Biochemist: How does a binder grip a sheet where greasy and aromatic side chains lie among arginines and lysines? That is the problem at this site on a DUF1801 domain-containing protein from Desulfotomaculum sp., and the candidate is a nanobody.

The target sequence is MYTKLIIDTLETLNTFDQIVVQIDQISSELRGRYMIFKARVLLLDGTNLRIYRAWKDGLEVVYNYYWLDQNNQLIIGWDNSHEVKGISTSPHHKHMGKQNIRVASDEITLANILNVIRDKILKS

The starting nanobody is QVQLVESGGGLVQSGDSLRLSCTASGRTSSIDLMGWYRQAPGKRRELVADISRDGETNYADSVKGRFTISRDNTKDTVYLQMNSLKPEDTAVYYCNAFVLSENVDYWGKGTQVTVSS

In silico complex, binder last:
Amino acid sequence: MYTKLIIDTLETLNTFDQIVVQIDQISSELRGRYMIFKARVLLLDGTNLRIYRAWKDGLEVVYNYYWLDQNNQLIIGWDNSHEVKGISTSPHHKHMGKQNIRVASDEITLANILNVIRDKILKS
Amino acid sequence: QVQLVESGGGLVQSGDSLRLSCTASGRTSSIDLMGWYRQAPGKRRELVADISRDGETNYADSVKGRFTISRDNTKDTVYLQMNSLKPEDTAVYYCNAFVLSENVDYWGKGTQVTVSS
């Protein structure tokens, strides 16, 4: 069951091979009914995406997708790990810039987040 | 931050029972799992039992039917009732709290359980 969730995550990354150079630091762990997956994605422009996903009984309950520059400073972070006051999509939100400004986000799937990253990388 | 305090360890004879307690303090609302691990000399720390916030339990095969984990959410406390203790249950027992959103474990200092034959 959980093997499929991990494979689906990796298959999604592989559909973005135009910008994905390497997937490493892959780990997974079963803790009680939680399946936890982590990976690092090296991107074409030298930036990286840190992935943390967790499922309970096959349902995603936590995601953190943090896009980092070459010095591992935050560009954009997407997560649902806590409620954020004043944001209509809470708990879904994203973190913008080095000041970690939190704003609303409709980009709640890995594929949508990768589309955002791809567009920014290819347009720069 | 989460702090964990264990109690209830000791020296007992084979066939006896013990009850361990662990109380969490600090940011306890973020804790998703609490449980007990044990480590015997020369061995790796191993899961004994854990319990989720909604009461779902998981046990190591070696303790099923003998140990029972429970929790009191109003006191942020978990209990391990250990029945029919065997010498191979001898270990330091550590309380653990896991916060899923941070992927972080918190550990108690441990309590010794010694089972003589």

Structural biologist: Every complex here is a model, so the binding outcomes are computed rather than measured. Numbering runs sequentially along each chain, with no antibody scheme. The nanobody's CDR3 lays F98 and L100 on the strands around target I36, while its D54, E56 and D105 pair with basic target residues.

Biochemist: What does the mutation D32S do in the nanobody's CDR1?

Structural biologist: It gives a predicted gain. Aspartate and serine both rest against target Y34, so the contacts don't explain the difference. Perhaps a small neutral group is easier to bury beside the ring than a carboxylate. This mutant becomes the parent sequence, the one we compare against and build on.

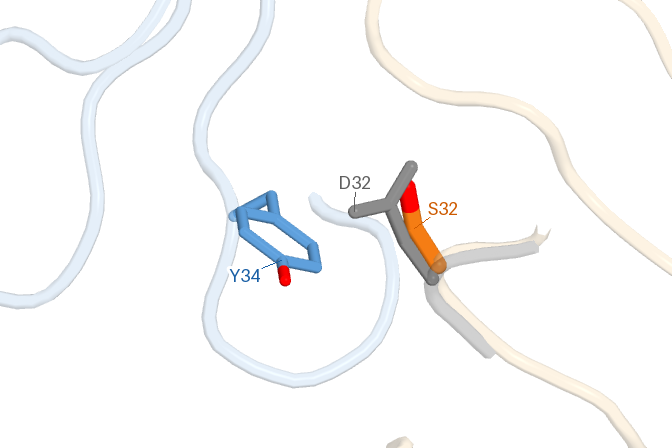
D32S beside target Y34, with the old side chain gray, the new one orange and target residues blue. These views use one predicted model apiece and draw its polar contacts as dashes; only those that persist from model to model count as bonds in the text.

Biochemist: What about L33F, F98K and N103M together?

Structural biologist: The predicted loss is large, and the mutant has no reliable docked position. In the parent sequence, L33 lies against target R31 and Y34, F98 against target R31 and I36, and N103 against target Y52. A lysine beside that arginine could be repelled, but the three mutations can't be separated. None is kept.

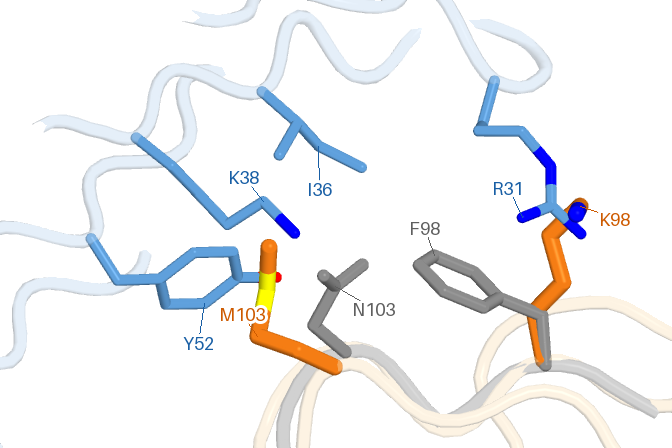
N103M and F98K laid onto the parent's pose, near target R31, I36, K38 and Y52.

Biochemist: And the combination of S32A, F98R and L100V?

Structural biologist: It is predicted to be severely damaging, again without a trustworthy complex. Binder L100 normally nestles among target Y34, I36, A54 and V62, with a backbone hydrogen bond to target Y52. Valine may fall short there, arginine brings positive charge toward target R31, and alanine removes a hydroxyl beside target Y34. Any could contribute, and the parent sequence stands.

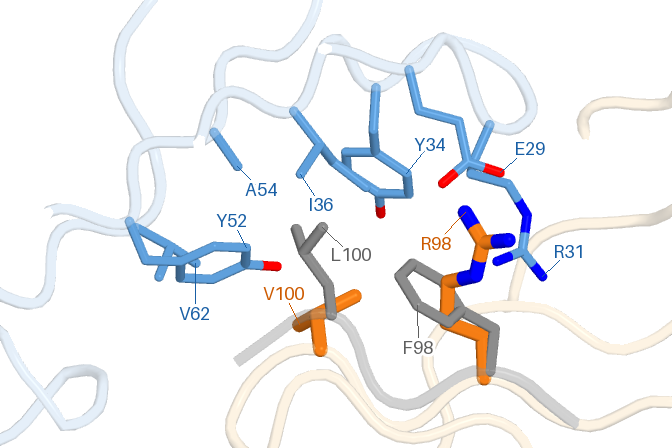
L100V and F98R laid onto the parent's pose, with target R31, Y34, I36, Y52, A54 and V62.

Biochemist: How does S101Y fare in CDR3?

Structural biologist: It is predicted to be tolerated, with no real change. The parent's serine only grazes target Y52, V62 and N64, whereas tyrosine settles against target V62 and S81. There seems to be room for a ring, but the added contact earns nothing, so serine stays.

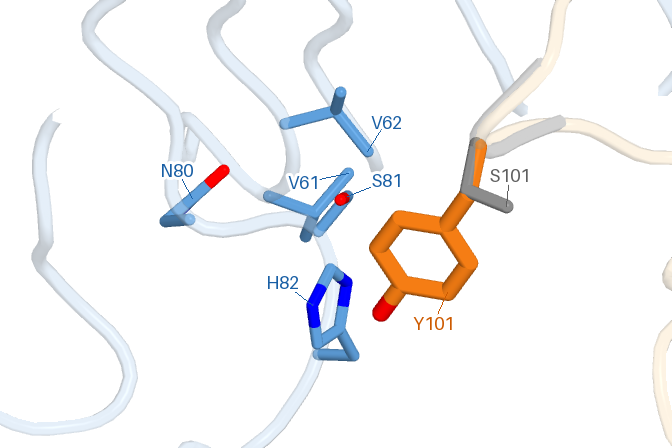
S101Y with target V61, V62, N80, S81 and H82.

Biochemist: What happens with S32H?

Structural biologist: It is predicted to impair binding sharply. The serine's contact with target Y34 gives way to a model with no dependable placement. Since both aspartate and serine dock, I infer that the imidazole is too bulky for this spot. We keep S32.

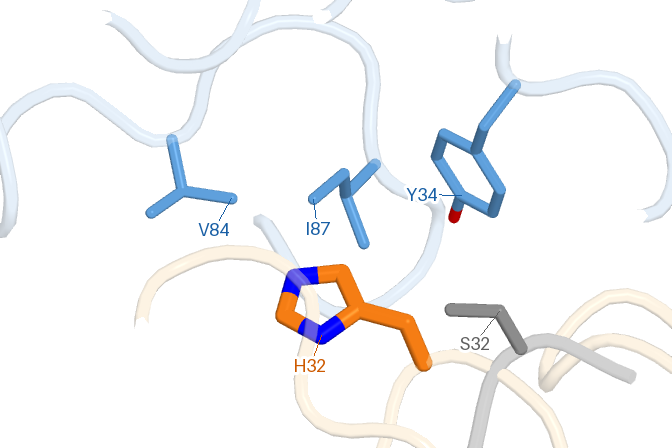
S32H with target Y34, V84 and I87.

Biochemist: Suppose S32L, D54G and L100Y come together.

Structural biologist: That brings a large predicted loss and no convincing pose. Glycine gives up the salt bridge from binder D54 to target K56, while leucine and tyrosine add bulk on side chains that already touch target Y34. Lost charge pairing and crowding are both plausible, and the mutant is dropped.

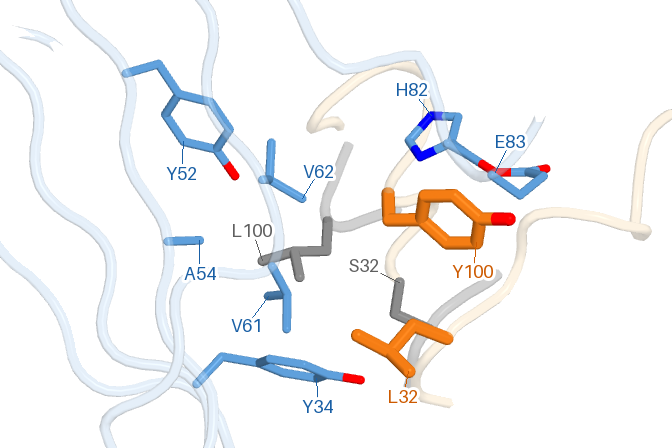
L100Y and S32L laid onto the parent's pose, near target Y34, Y52, A54, V62 and H82.

Biochemist: What of L33F with E56D and N103D?

Structural biologist: The set is predicted to be damaging. Binder F33 touches target Y34 but lacks leucine's contact with target R31, and binder S32 comes off Y34. In CDR2, D56 retains the salt bridge to target R33 but loses the one to target K56. Binder D103 still meets target Y52 and adds a salt bridge to target K38. The losses apparently outweigh that addition, so the parent sequence is unchanged.

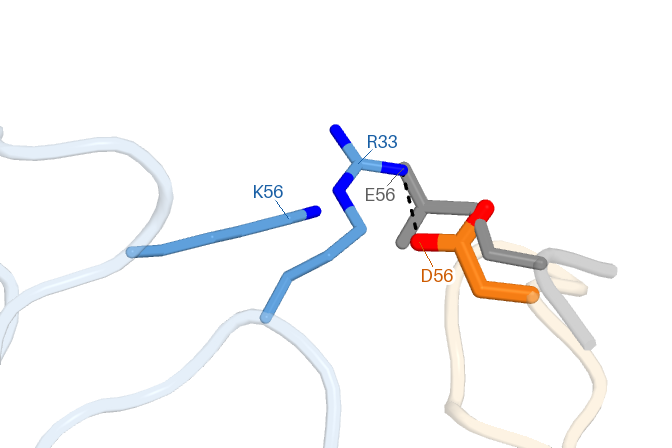
E56D with target R33 and K56.

Biochemist: And E56D alone?

Structural biologist: It is predicted to be tolerated, about level with the parent sequence. The shorter acid still lies against target R33 and pairs with it. It loses the bridge to target K56 but also escapes the like charge of target D57, and those effects may cancel. So E56D alone doesn't account for the previous loss. Glutamate stays.

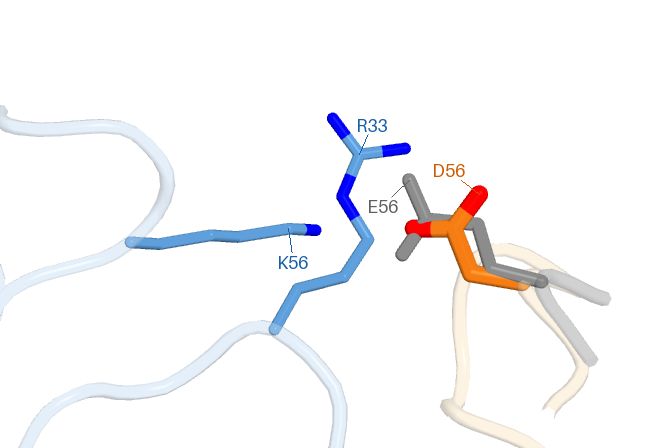
E56D on its own, with target R33 and K56.

Biochemist: What does N103I do in CDR3?

Structural biologist: It is predicted to impair binding, and we retain asparagine. Isoleucine keeps the contact with target Y52 and also reaches target K38, so more contact isn't automatically better. It may press a nonpolar group against the lysine without offering the charge a partner.

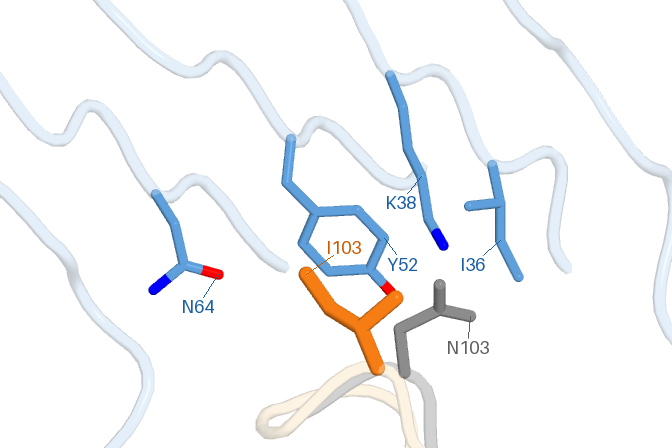
N103I with target I36, K38, Y52 and N64.

Biochemist: How about L100F?

Structural biologist: The predicted loss is large, with no credible docking. Leucine fits among target Y34, I36, A54 and V62, and phenylalanine is hydrophobic too, so shape is the likely issue. A rigid ring might also displace the backbone from its hydrogen bond to target Y52. Leucine remains.

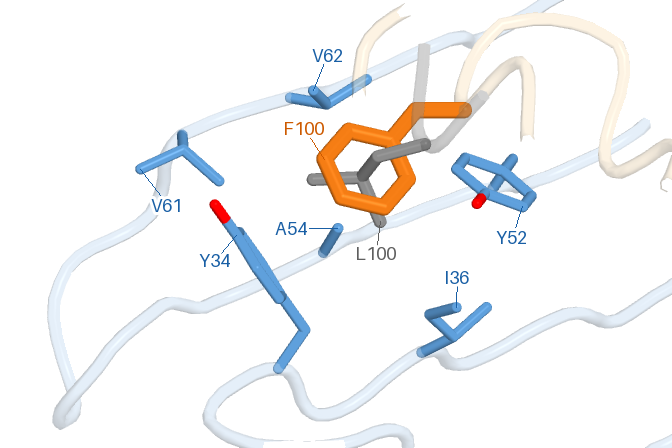
L100F among target Y34, I36, Y52, A54, V61 and V62.

Biochemist: What does S52D do in the nanobody's CDR2?

Structural biologist: It is predicted to be advantageous. Serine has no lasting target contact, but aspartate forms a salt bridge with target K56, joining binder D54. Binder E56 lets go of that lysine and is no longer close to target D57, while binder L33 trades target Y34 for target G32. Better placement of negative charge probably explains the gain. This is the new parent sequence.

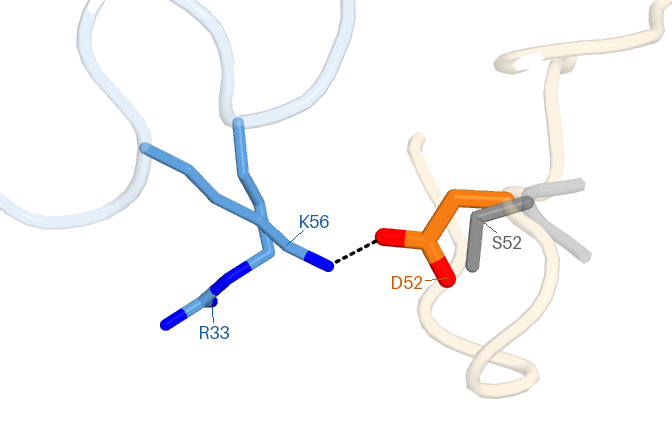
S52D with target R33 and K56.

Biochemist: And reversing that charge with D52R?

Structural biologist: That is predicted to be highly damaging. Arginine reaches target Y34, but the salt bridge is replaced by a positive charge close to target K56. Serine, aspartate and arginine together suggest that the sign of the charge matters here. D52 is retained.

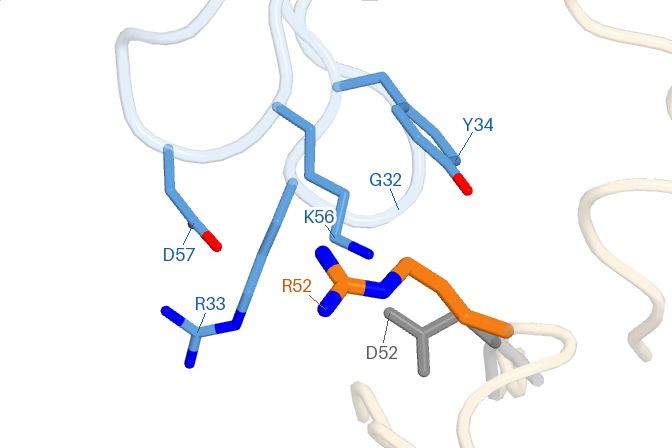
D52R with target G32, R33, Y34, K56 and D57.

Biochemist: What does L33F do by itself?

Structural biologist: It produces a large predicted loss, so leucine stays. Binder L33 contacts target R31 and G32. Phenylalanine keeps R31 but swaps G32 for target Y34, and binder S32 loses its hold on that tyrosine. The ring may push CDR1 out of position, which could also have hurt the earlier mutants containing it.

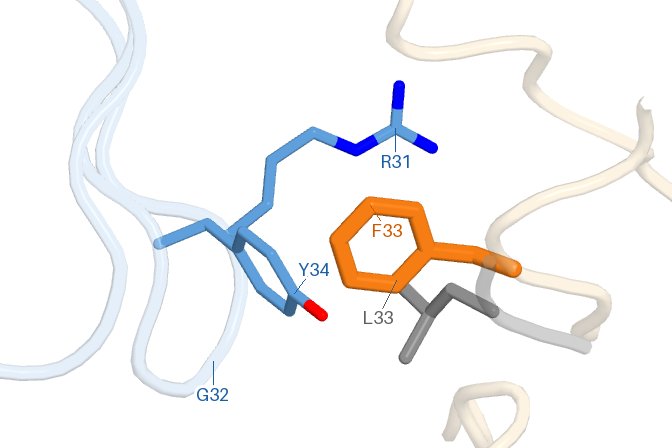
L33F with target R31, G32 and Y34.

Biochemist: And L33E at the same position?

Structural biologist: It is predicted to be tolerated, without a gain. Glutamate touches target Y34 and forms salt bridges with target R31 and R33, and binder D50 and D52 also pair with R33. In exchange, packing is lost between binder S32 and target Y34, binder E56 and target R33, and binder F98 and target I36. Charge pairing seems to compensate for lost packing, which phenylalanine cannot do. We stay with leucine.

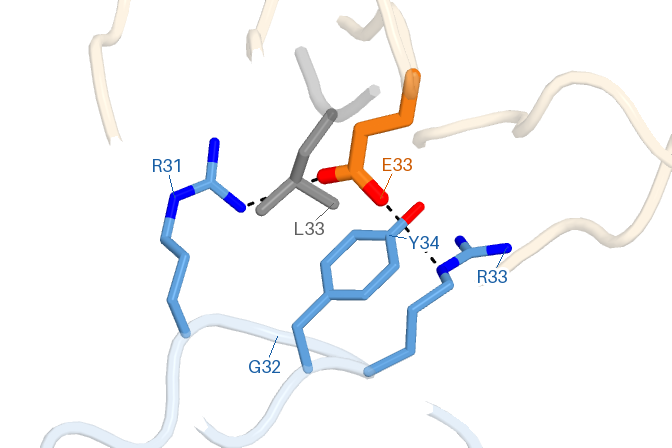
L33E with target R31, G32, R33 and Y34.

Biochemist: How does L100F behave now that the binder carries D52?

Structural biologist: It is again predicted to impair binding severely, and no reliable pose emerges. The parent's leucine occupies the same hollow around target I36 and A54, and the CDR2 salt bridge apparently cannot make up for disturbing it. The mutation is discarded.

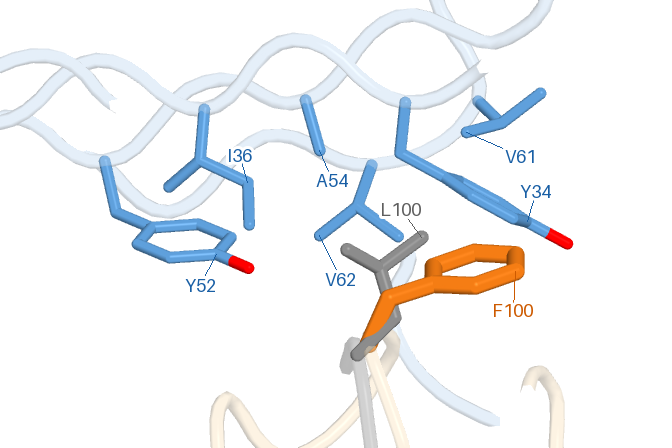
L100F in the D52 background, with target Y34, I36, Y52, A54 and V62.

Biochemist: What about S30L, E56N and N103D together?

Structural biologist: They are predicted to improve binding, and all three enter the parent sequence. In CDR1, L30 just brushes target H82, where serine had no stable contact. Binder N56 still rests on target R33 but gives up the salt bridge. Binder D103 keeps target Y52 and adds packing and a salt bridge with target K38. That pairing is an appealing explanation, but it also appeared in a mutant with a predicted loss, and nothing isolates its contribution.

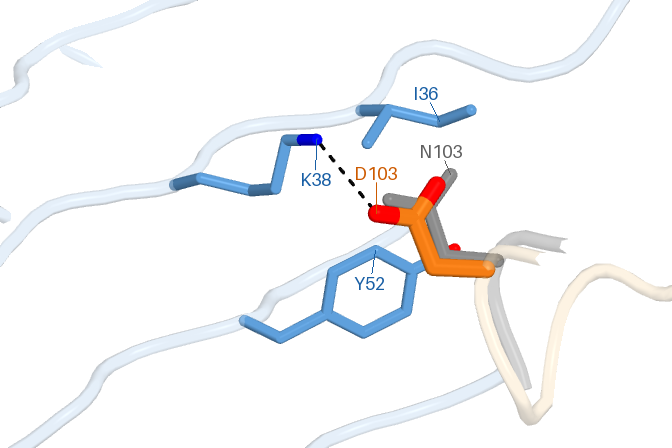
N103D with target I36, K38 and Y52.

Biochemist: And L100F on this parent sequence?

Structural biologist: Once more there is a large predicted loss, with no placement to trust. Leucine's packing and its backbone bond to target Y52 are unchanged in this parent. The same result across these backgrounds suggests a local constraint on shape, and L100 stays.

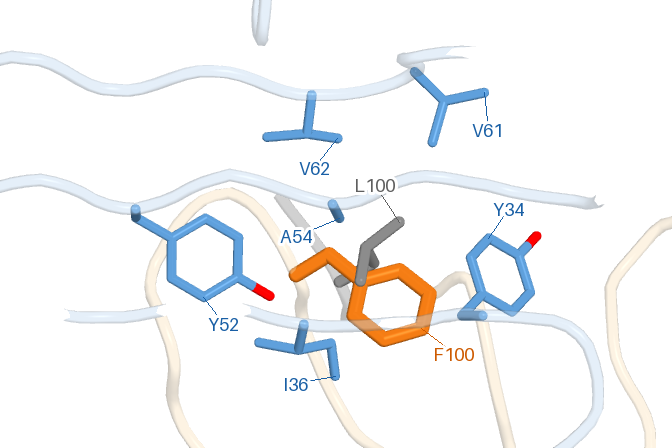
L100F in the D103 background, with target Y34, I36, Y52, A54 and V62.

Biochemist: What comes of S29D, R53T and E102L?

Structural biologist: They are predicted to be tolerated, with essentially no change, and aren't carried forward. Binder positions 29 and 53 make no sustained target contact before or after. Leucine at 102 loses glutamate's faint touch on target H82, and binder L33 slips off target G32. The mutated side chains probably lie too far out to matter much.

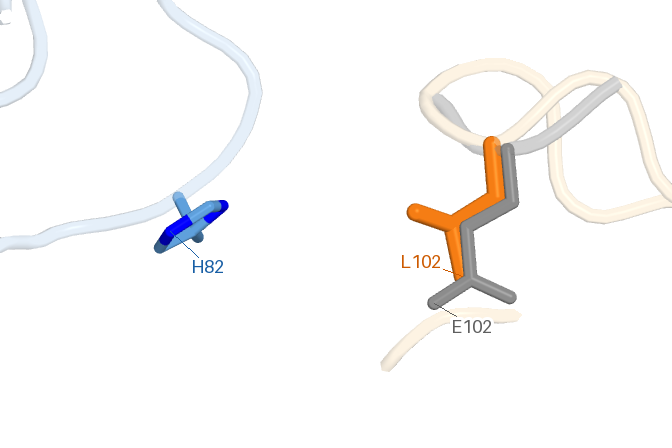
E102L with target H82.

Biochemist: Which design comes out best overall?

Structural biologist: The one with S30L, D32S, S52D, E56N and N103D. It shows a large predicted gain over the start, though the modeled interface is only moderately certain.

Its sequence is QVQLVESGGGLVQSGDSLRLSCTASGRTSLISLMGWYRQAPGKRRELVADIDRDGNTNYADSVKGRFTISRDNTKDTVYLQMNSLKPEDTAVYYCNAFVLSEDVDYWGKGTQVTVSS

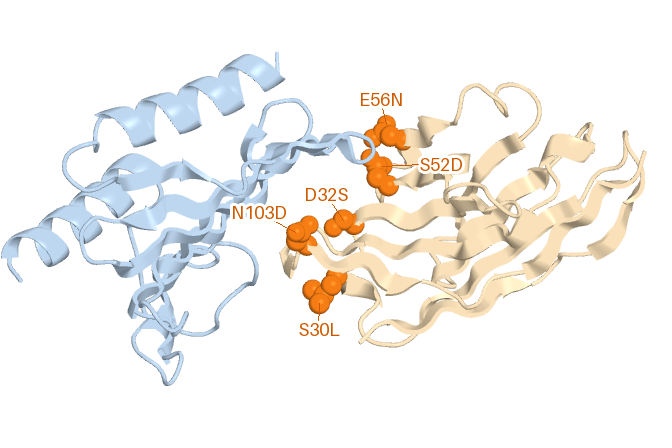
The whole final complex, with the target pale blue, the binder pale orange and side chains that differ from the start as orange spheres.

Biochemist: So what does this target want from a binder?

Structural biologist: The predictions favor a closely fitted hydrophobic center bordered by acids. Binder L100 fills the hollow formed by target Y34, I36, A54 and V62, and F98 covers target R31 and I36, although F98 is never varied alone. Around them, binder D52 and D54 pair with target K56, D103 with target K38, and D105 with target R31, which also hydrogen-bonds to binder N96. The acid at 52 has the clearest support.

In CDR1, the models prefer a small neutral serine at 32, and leucine or glutamate at 33. Binder positions 56 and 101 are more forgiving. What they disfavor is histidine at 32, phenylalanine at 33 or 100, isoleucine at 103, and a positive charge at 52 facing the target's lysine.